Side-chain replacements in a minibinder against an FHA domain

The target is an FHA domain-containing protein from Pycnococcus provasolii.

Target sequence: MISSTRCGFPSKNNVAAHPRRLCRPRLTLEKAASARCLRTSALRLIPSGSGDCGHLYDDPSECPTLPDIITLPDAGTSLLVGREVDGEGCIALPTVSGVHARVDVSGNGGVTVTDLDSTNGTYVENDTCDANRPTPLQVGKTVTFGDPFLAKFTLVDDSE

Starting binder sequence: SLLEEAAEIAHRLSGISREPARYFIMLLIRKARKRGLELSAERLRRDPNYLEEWMRIFRGSKDEGFLMMIARFSRRVKARAAQ

Predicted complex (target, then binder):
């Protein structure tokens, strides 16, 4: 999104709106454009499962490779994760729901994971996420999208 | 705990490694609880067919990954029971 000029302007709410026939034109206070951070997103989900596939396949040669690194989006945005999700959040595994979870990056860079009532669950570390409730995910901690062997990831911040 | 006890039994019956066996049991317990059901630790200990009865209940599931896991565990259990 490119429509906004950087804005750090203070809020100006000193004037009461009063019903008068000579009403000042109502100023539409456009929300300040999202704060301009020069940071590119450096938050990534690095696959960190064992890669064992013995829960799904008899023949180890049928074992899929671990998923690609998932680069999280810029602050203030969200990423869907799932087997049928297009793009960055795609995890093409039978143990991952079609639309499994949502990852939200807050304006100040915090990460939450929201399980979207997935079939096999979403887990932060060893804790089951309640469906449709955001769960914080800290850098260095793991999130699992249904499958702890093939779809476990560690949140990493590469912004140095 | 129920999860750890059931996982050990599943491992012994199937020969599948303990970590995948525990994962399968965790999912089984999760899915049972969504239907308002609980695995019984006492029956699990006493009845070697109890886990198979539970797997049969979920063979109608729409979760393809879980069906693959059920099929694999069932095949391994049957193979070990034969020898």
């Amino acid at each position: 999104m490119i429509s906004s000029t950087r804005c750090g302007f203070p809020s100006k709410n000193n004037v009461a709106a009063h019903p008068r026939r000579l009403c000042r034109p109502r100023l539409t206070l456009e929300k300040a454009a999202s704060a301009r951070c020069l940071r590119t997103s450096a938050l990534r989900l690095i696959p960190s499962g064992s890669g064992d596939c013995g829960h799904l396949y008899d023949d180890p040669s049928e074992c899929p490779t671990l998923p690609d690194i998932i680069t999280l989006p810029d602050a203030g945005t969200s990423l869907l994760v799932g087997r049928e999700v297009d793009g960055e959040g795609c995890i093409a595994l039978p143990t991952v729901s079609g639309v499994h979870a949502r990852v939200d990056v807050s304006g100040n860079g915090g990460v939450t994971v929201t399980d979207l009532d997935s079939t096999n669950g979403t887990y932060v570390e060893n804790d089951t996420c309640d469906a449709n409730r955001p769960t914080p995910l800290q850098v260095g901690k793991t999130v699992t999208f249904g499958d702890p062997f093939l779809a476990k990831f560690t949140l990493v911040d590469d912004s140095e | 705990s129920l999860l750890e006890e059931a996982a050990e039994i599943a491992h012994r019956l199937s020969g599948i490694s303990r970590e995948p066996a525990r994962y399968f049991i965790m999912l089984l317990i999760r899915k049972a609880r969504k239907r308002g059901l609980e695995l019984s630790a006492e029956r699990l200990r006493r009845d070697p067919n109890y886990l198979e009865e539970w797997m049969r209940i979920f063979r109608g599931s729409k979760d393809e990954g879980f069906l693959m896991m059920i099929a694999r565990f069932s095949r391994r259990v049957k193979a070990r029971a034969a020898q």

None of these binders has been made or tested, and all structures and binding effects are computed predictions.

The first mutant carries P20→V, L27→M and R30→A, all in the binder's second helix. Put simply, they are predicted to make it stick far less tightly. In the starting design, P20 rests against target H55 and L27 against target N120, while R30 only grazes the target around S118 to G121. The mutant has no reliably modelled placement on the target, so the loss cannot be traced to any one replacement.

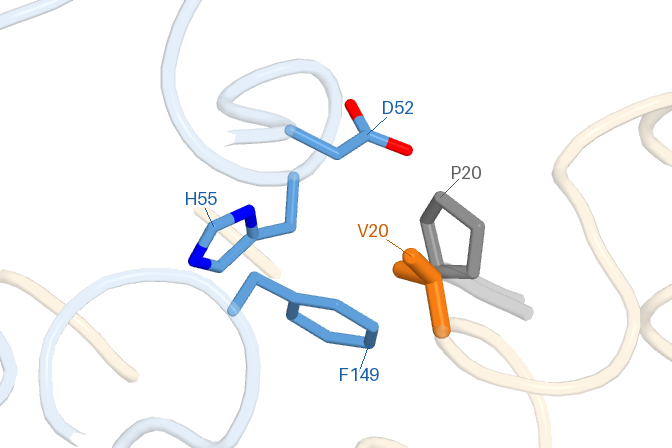
P20→V beside target D52, H55 and F149, with the old side chain gray, the new one orange and target residues blue. These views use one predicted model apiece and draw its polar contacts as dashes; the text counts only contacts that most of the models share.

The next mutant changes the fifth helix of the starting design with G65→N, M68→V and M69→Y. The outcome is a binder predicted to be far looser. Originally, M68 lies against target L56, Y57 and P94, M69 meets target H55, and G65 sits at the fringe of the contact. A short, branched valine and bulkier neighbors may fit this surface poorly, but the model settles on no dependable arrangement that would show it.

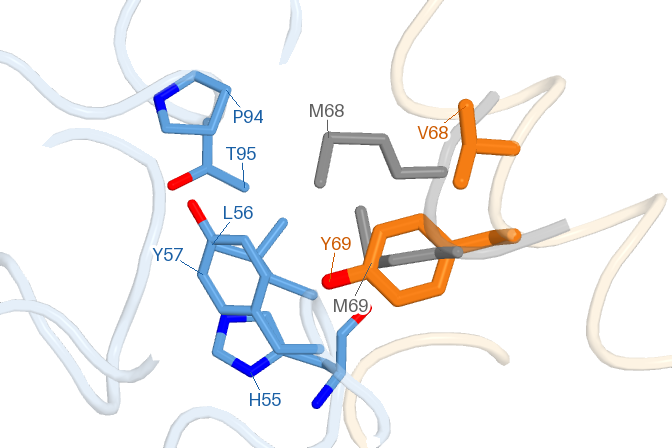
M68→V and M69→Y near target H55, L56, Y57, P94 and T95.

As a result of R30→K, K31→A and M68→L, predicted affinity is lost. In the starting design, still the current lead, K31 hydrogen-bonds to target N120 and the backbone of T119, which alanine cannot do. Leucine keeps binder position 68 hydrophobic but changes its shape. The complex is again too uncertain to separate these effects from that of lysine at position 30.

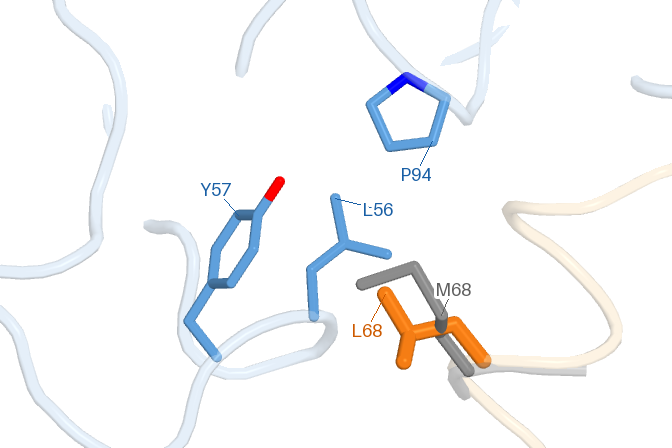
M68→L beside target L56, Y57 and P94.

With W54→Q, in the fourth helix, the binder likely ranks below the current lead. W54 has no lasting contact with the target, and the mutant cannot be placed with confidence. The tryptophan may support the binder's own fold in this sequence, but the interface offers no explanation.

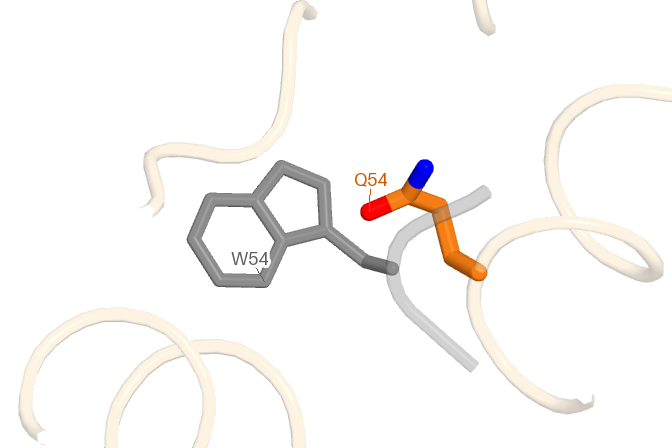
W54→Q, with no target residue near enough to be drawn.

Put simply, I16→F, in the loop before the second helix, makes the modelled binder stick far more tightly. Isoleucine makes no consistent contact, and phenylalanine only brushes target G54. Elsewhere, binder R30 gains a hydrogen bond to the backbone of target T119, while binder P20, D63 and R76 lose their contacts with target H55, T119 and D58, respectively. So light a touch hardly explains the gain, and the ring may act by adjusting how the binder sits. This mutant becomes the current lead.

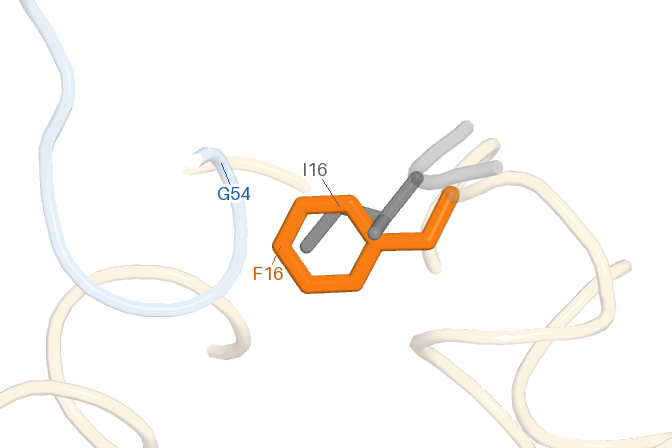
I16→F near target G54.

For K31→Y, in the second helix, the predicted outcome is a binder far looser than the current lead. Tyrosine retains the lysine's hydrogen bond to target N120 and adds packing against target T119, as does binder D63. The contacts therefore do not account for the loss. A flexible, positively charged side chain may suit this polar loop better than a rigid ring.

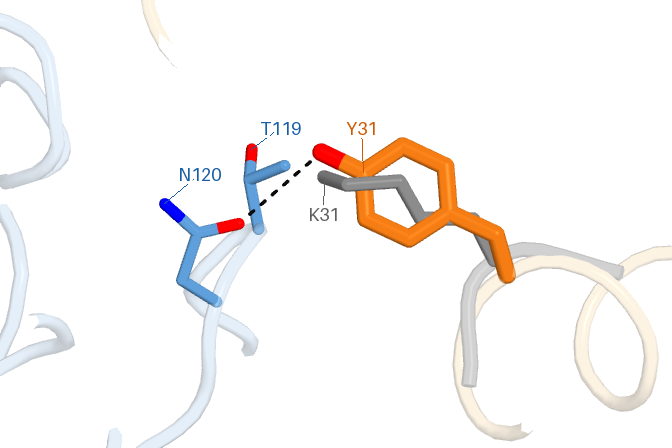
K31→Y beside target T119 and N120.

As a result of P20→H, L39→I and R56→E, predicted affinity is gained. Where proline touches only target F149, histidine also lies against G54 and H55 and hydrogen-bonds to D52. Its ring offers both a flat packing face and a hydrogen-bond donor for the carboxylate. Binder positions 39, in a loop, and 56, in the fourth helix, stay clear of the target before and after. Histidine is the most visible candidate, though its share is not isolated. All three replacements join F16 in the current lead.

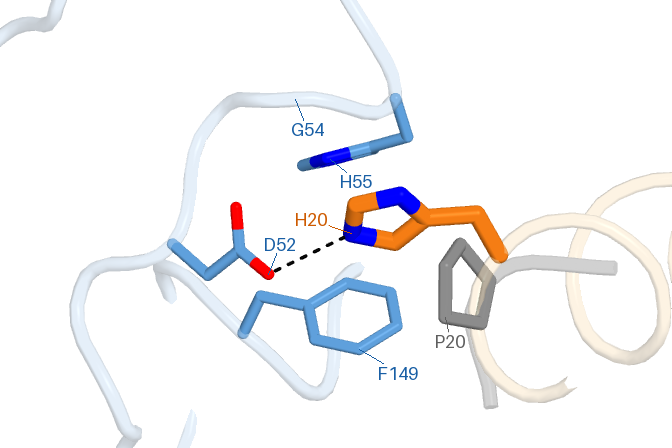
P20→H among target D52, G54, H55 and F149.

With R75→Y, in the fifth helix, the binder likely ranks alongside the current lead. The arginine's salt bridge to target D58 disappears, and tyrosine finds no stable partner. The bridge seems dispensable, perhaps because binder R72 also pairs with D58. The lead keeps R75.

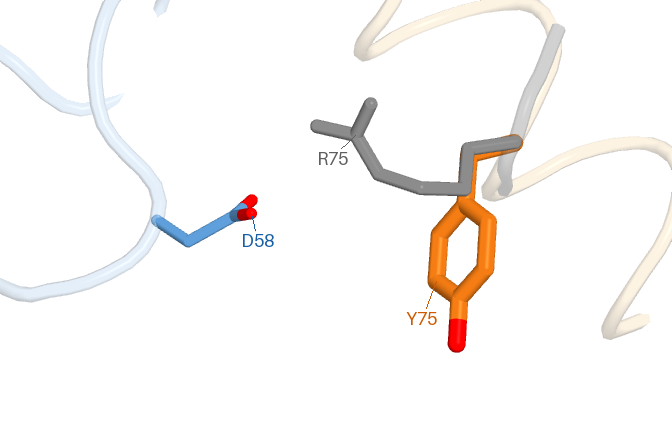
R75→Y near target D58.

Put simply, M68→D is expected to make the binder stick less tightly. Methionine covers target L56, Y57 and P94, whereas aspartate makes no lasting contact. Binder R72 also stops packing against target L56, Y57 and D58, although it gains a hydrogen bond to the H55 backbone. A short, charged side chain is probably ill suited to this hydrophobic patch, since burying it would cost favorable interactions with water.

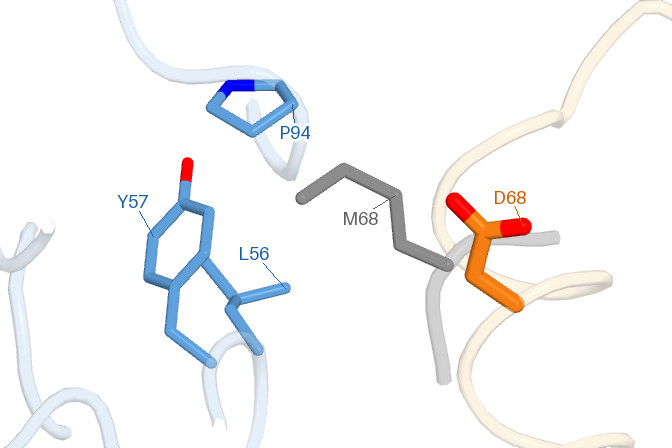
M68→D beside target L56, Y57 and P94.

The mutant with E19→A, R30→A and R72→H comes out likely looser than the current lead. Alanine at binder position 19 still touches target F149. At position 30 it gives up the arginine's hydrogen bonds to the backbone of target S118 and T119 and its packing on N120. H72 remains well engaged along target G54 to D58, but a hydrogen bond replaces the salt bridge to D58. Either lost arginine could contribute to the decline.

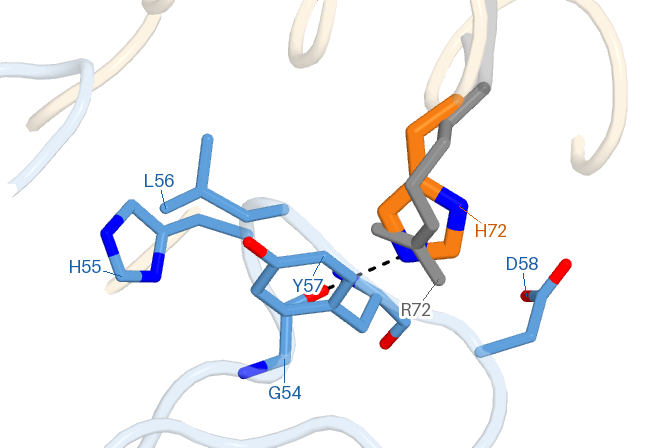
R72→H along target G54, H55, L56, Y57 and D58.

As a result of L27→T, in the second helix, a great deal of predicted affinity is lost. Leucine packs against target N120, which the smaller threonine hardly reaches, and binder K31 loses its hydrogen bond to the same residue. Binder D63 gains contact with target T119, to no evident benefit. Leucine seems to supply the fit that holds N120 near its polar partner, and threonine is also less favorable in a helix.

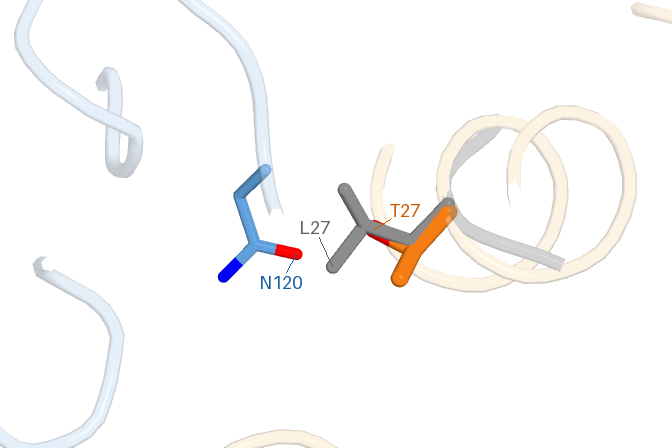
L27→T beside target N120.

With M68→E, the binder likely ranks below the current lead. Although longer than aspartate, glutamate also fails to engage target L56, Y57 and P94. Binder M69 loses target H55, and binder R72 loses its packing on L56 and Y57 while gaining a hydrogen bond to the H55 backbone. The agreement between the acidic replacements suggests that this patch needs a nonpolar partner, which also supports the neighboring contacts.

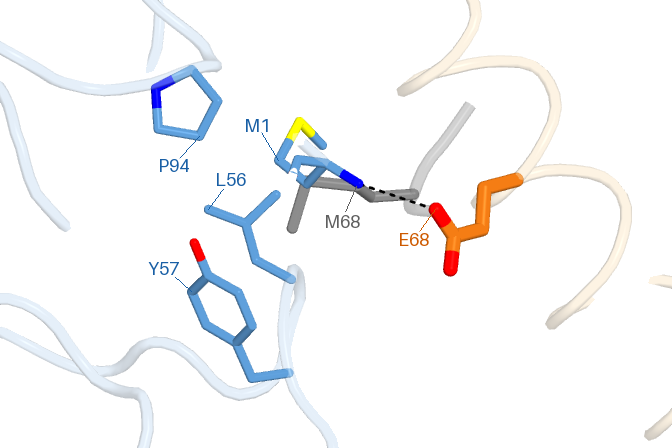
M68→E with target M1, L56, Y57 and P94.

Put simply, R75→K leaves the binder predicted to stick about as tightly as before. Lysine preserves the positive charge and the salt bridge to target D58. Since tyrosine fares similarly without that bridge, the position appears tolerant. The current lead is unchanged.

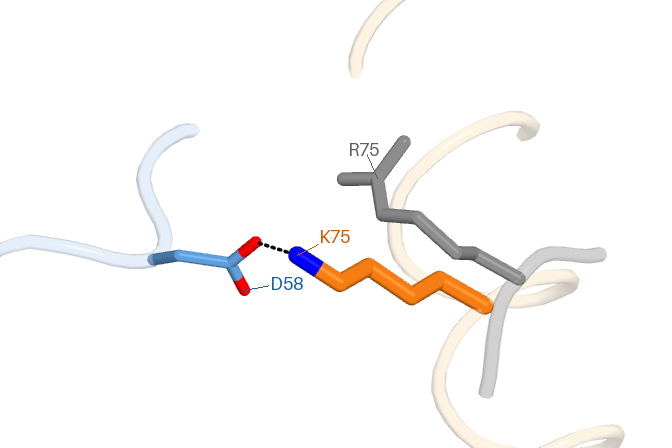
R75→K near target D58.

For L27→F, D63→T and R72→S, the computed outcome is a binder far looser than the current lead. F27 still packs on target N120, but binder K31 loses its hydrogen bond there, as it does with threonine at position 27. S72 hydrogen-bonds to target D58 yet lacks the arginine's charge, its packing along L56 to D58 and its bond to the G54 backbone. There are new contacts too: the binder's loop residue T63 meets target T119, the backbone of binder G65 bonds to that of target P94, and binder R76 reaches target G54 and D58. These apparently fail to compensate, though no single replacement can be blamed.

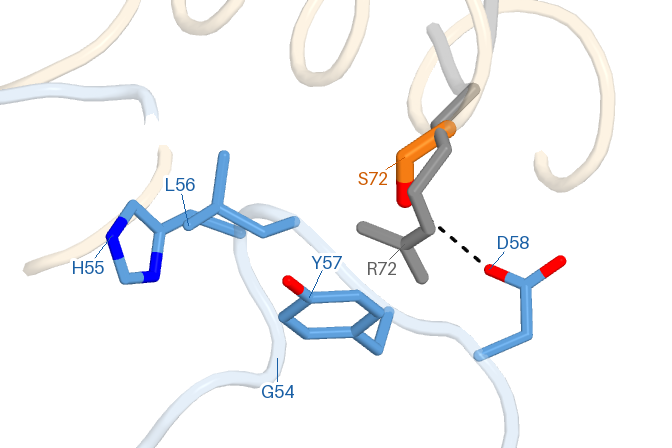
R72→S along target G54, H55, L56, Y57 and D58.

As a result of Y23→F, M26→K and K31→I, all in the second helix, modelled affinity falls. F23 keeps the ring's packing against target H55 and D147 to F149, but has no hydroxyl to bond to the G146 backbone. I31 trades the hydrogen bond to target N120 for packing on T119. K26 settles against target Y123, which methionine only skims, and binder R30 gains a salt bridge to target D115. The lost hydrogen bonds may outweigh these and other additions, but their separate costs are unknown.

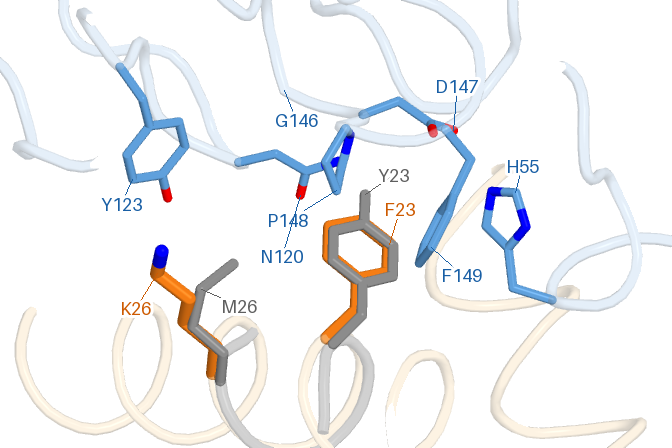
Y23→F and M26→K near target H55, N120, Y123 and G146 to F149.

With R12→E, H20→Q and W54→Q, the binder likely ranks alongside the current lead, which is retained. Q20 keeps the hydrogen bond to target D52 and the contact with F149 while giving up G54 and H55, suggesting that the histidine ring is not essential. Binder positions 12 and 54 make no persistent target contact in either form. W54→Q is unfavorable alone in the starting design, so its effect seems to depend on the surrounding sequence.

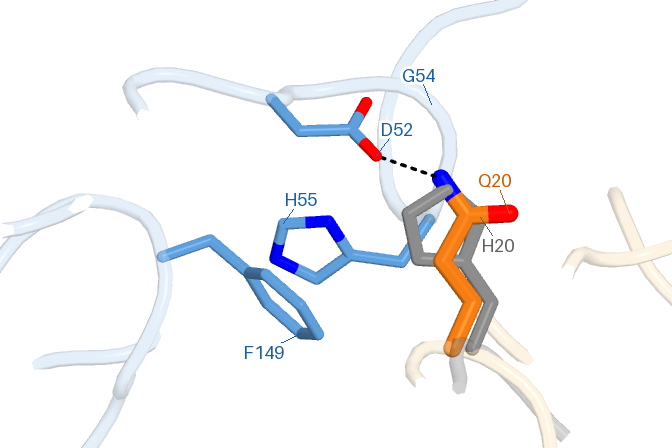
H20→Q near target D52, G54, H55 and F149.

Put simply, Y23→S is predicted to make the binder stick far less tightly. Tyrosine lies against target H55, D147, P148 and F149 and hydrogen-bonds to the G146 backbone. Serine keeps a hydroxyl but has neither the ring nor the reach, and the mutant has no dependable modelled position on the target. The tyrosine probably serves as an anchor.

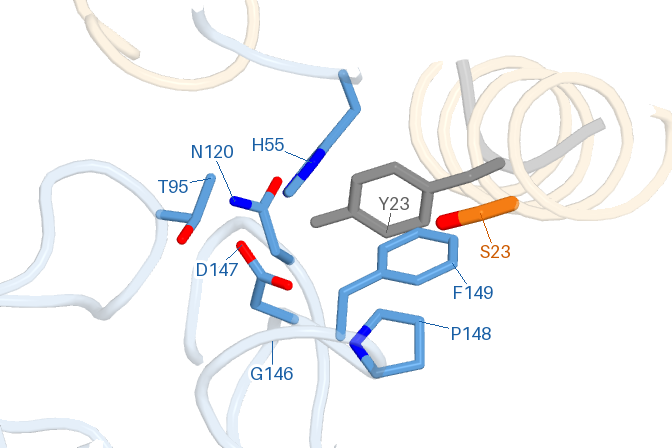
Y23→S with target H55, T95, N120 and G146 to F149.

The outcome for M69→F, in the fifth helix, is a binder likely looser than the current lead. Both side chains pack on target H55, and binder D63 gains contact with target T119, so the contacts leave the decline unexplained. Flexible methionine may simply fit better than a ring.

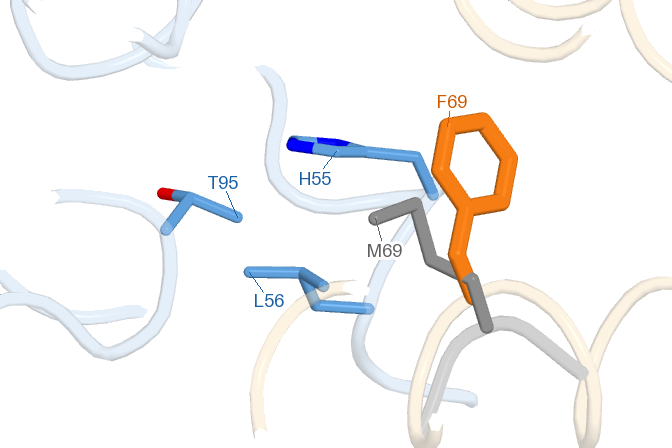
M69→F near target H55, L56 and T95.

The best design overall carries I16→F, P20→H, L39→I and R56→E. It is predicted to bind far better than the starting design, through a confidently modelled interface.

Final binder sequence: SLLEEAAEIAHRLSGFSREHARYFIMLLIRKARKRGLEISAERLRRDPNYLEEWMEIFRGSKDEGFLMMIARFSRRVKARAAQ

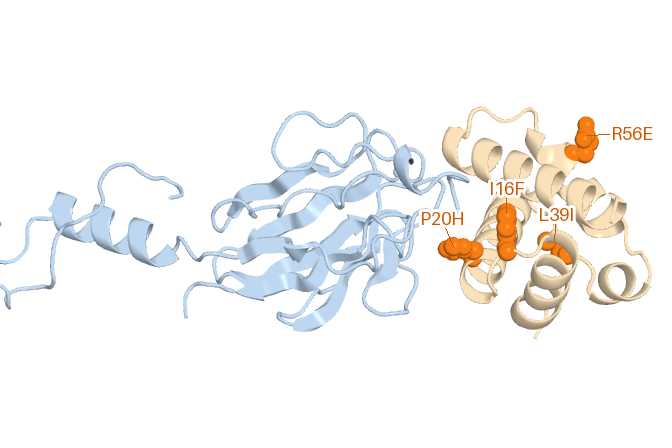
The whole final complex, with the target pale blue, the binder pale orange and side chains that differ from the start as orange spheres.

The predictions favor a binder that meets this target's loops with its second and fifth helices. In the second, they favor tyrosine at position 23, with its ring against target H55, P148 and F149 and its hydroxyl at the G146 backbone. Position 20 suits a hydrogen-bond donor for target D52, such as histidine or glutamine. The target's D117 to N120 loop is best served by leucine at binder position 27, with the long, basic R30, K31 and K34 supplying hydrogen bonds and a salt bridge. Phenylalanine at binder position 16 is strongly favored despite its slight contact.

In the fifth helix, the predictions favor methionine at position 68 over target L56, Y57 and P94, and methionine at 69 against H55. Arginine at 72, reaching along the same target loop to D58, is the best-supported choice, although it is only ever replaced alongside other residues. Position 75 is more forgiving. The replacements to avoid are acids at 68, serine at 23, threonine at 27, tyrosine at 31 and phenylalanine at 69, the last two even though they preserve the original contacts.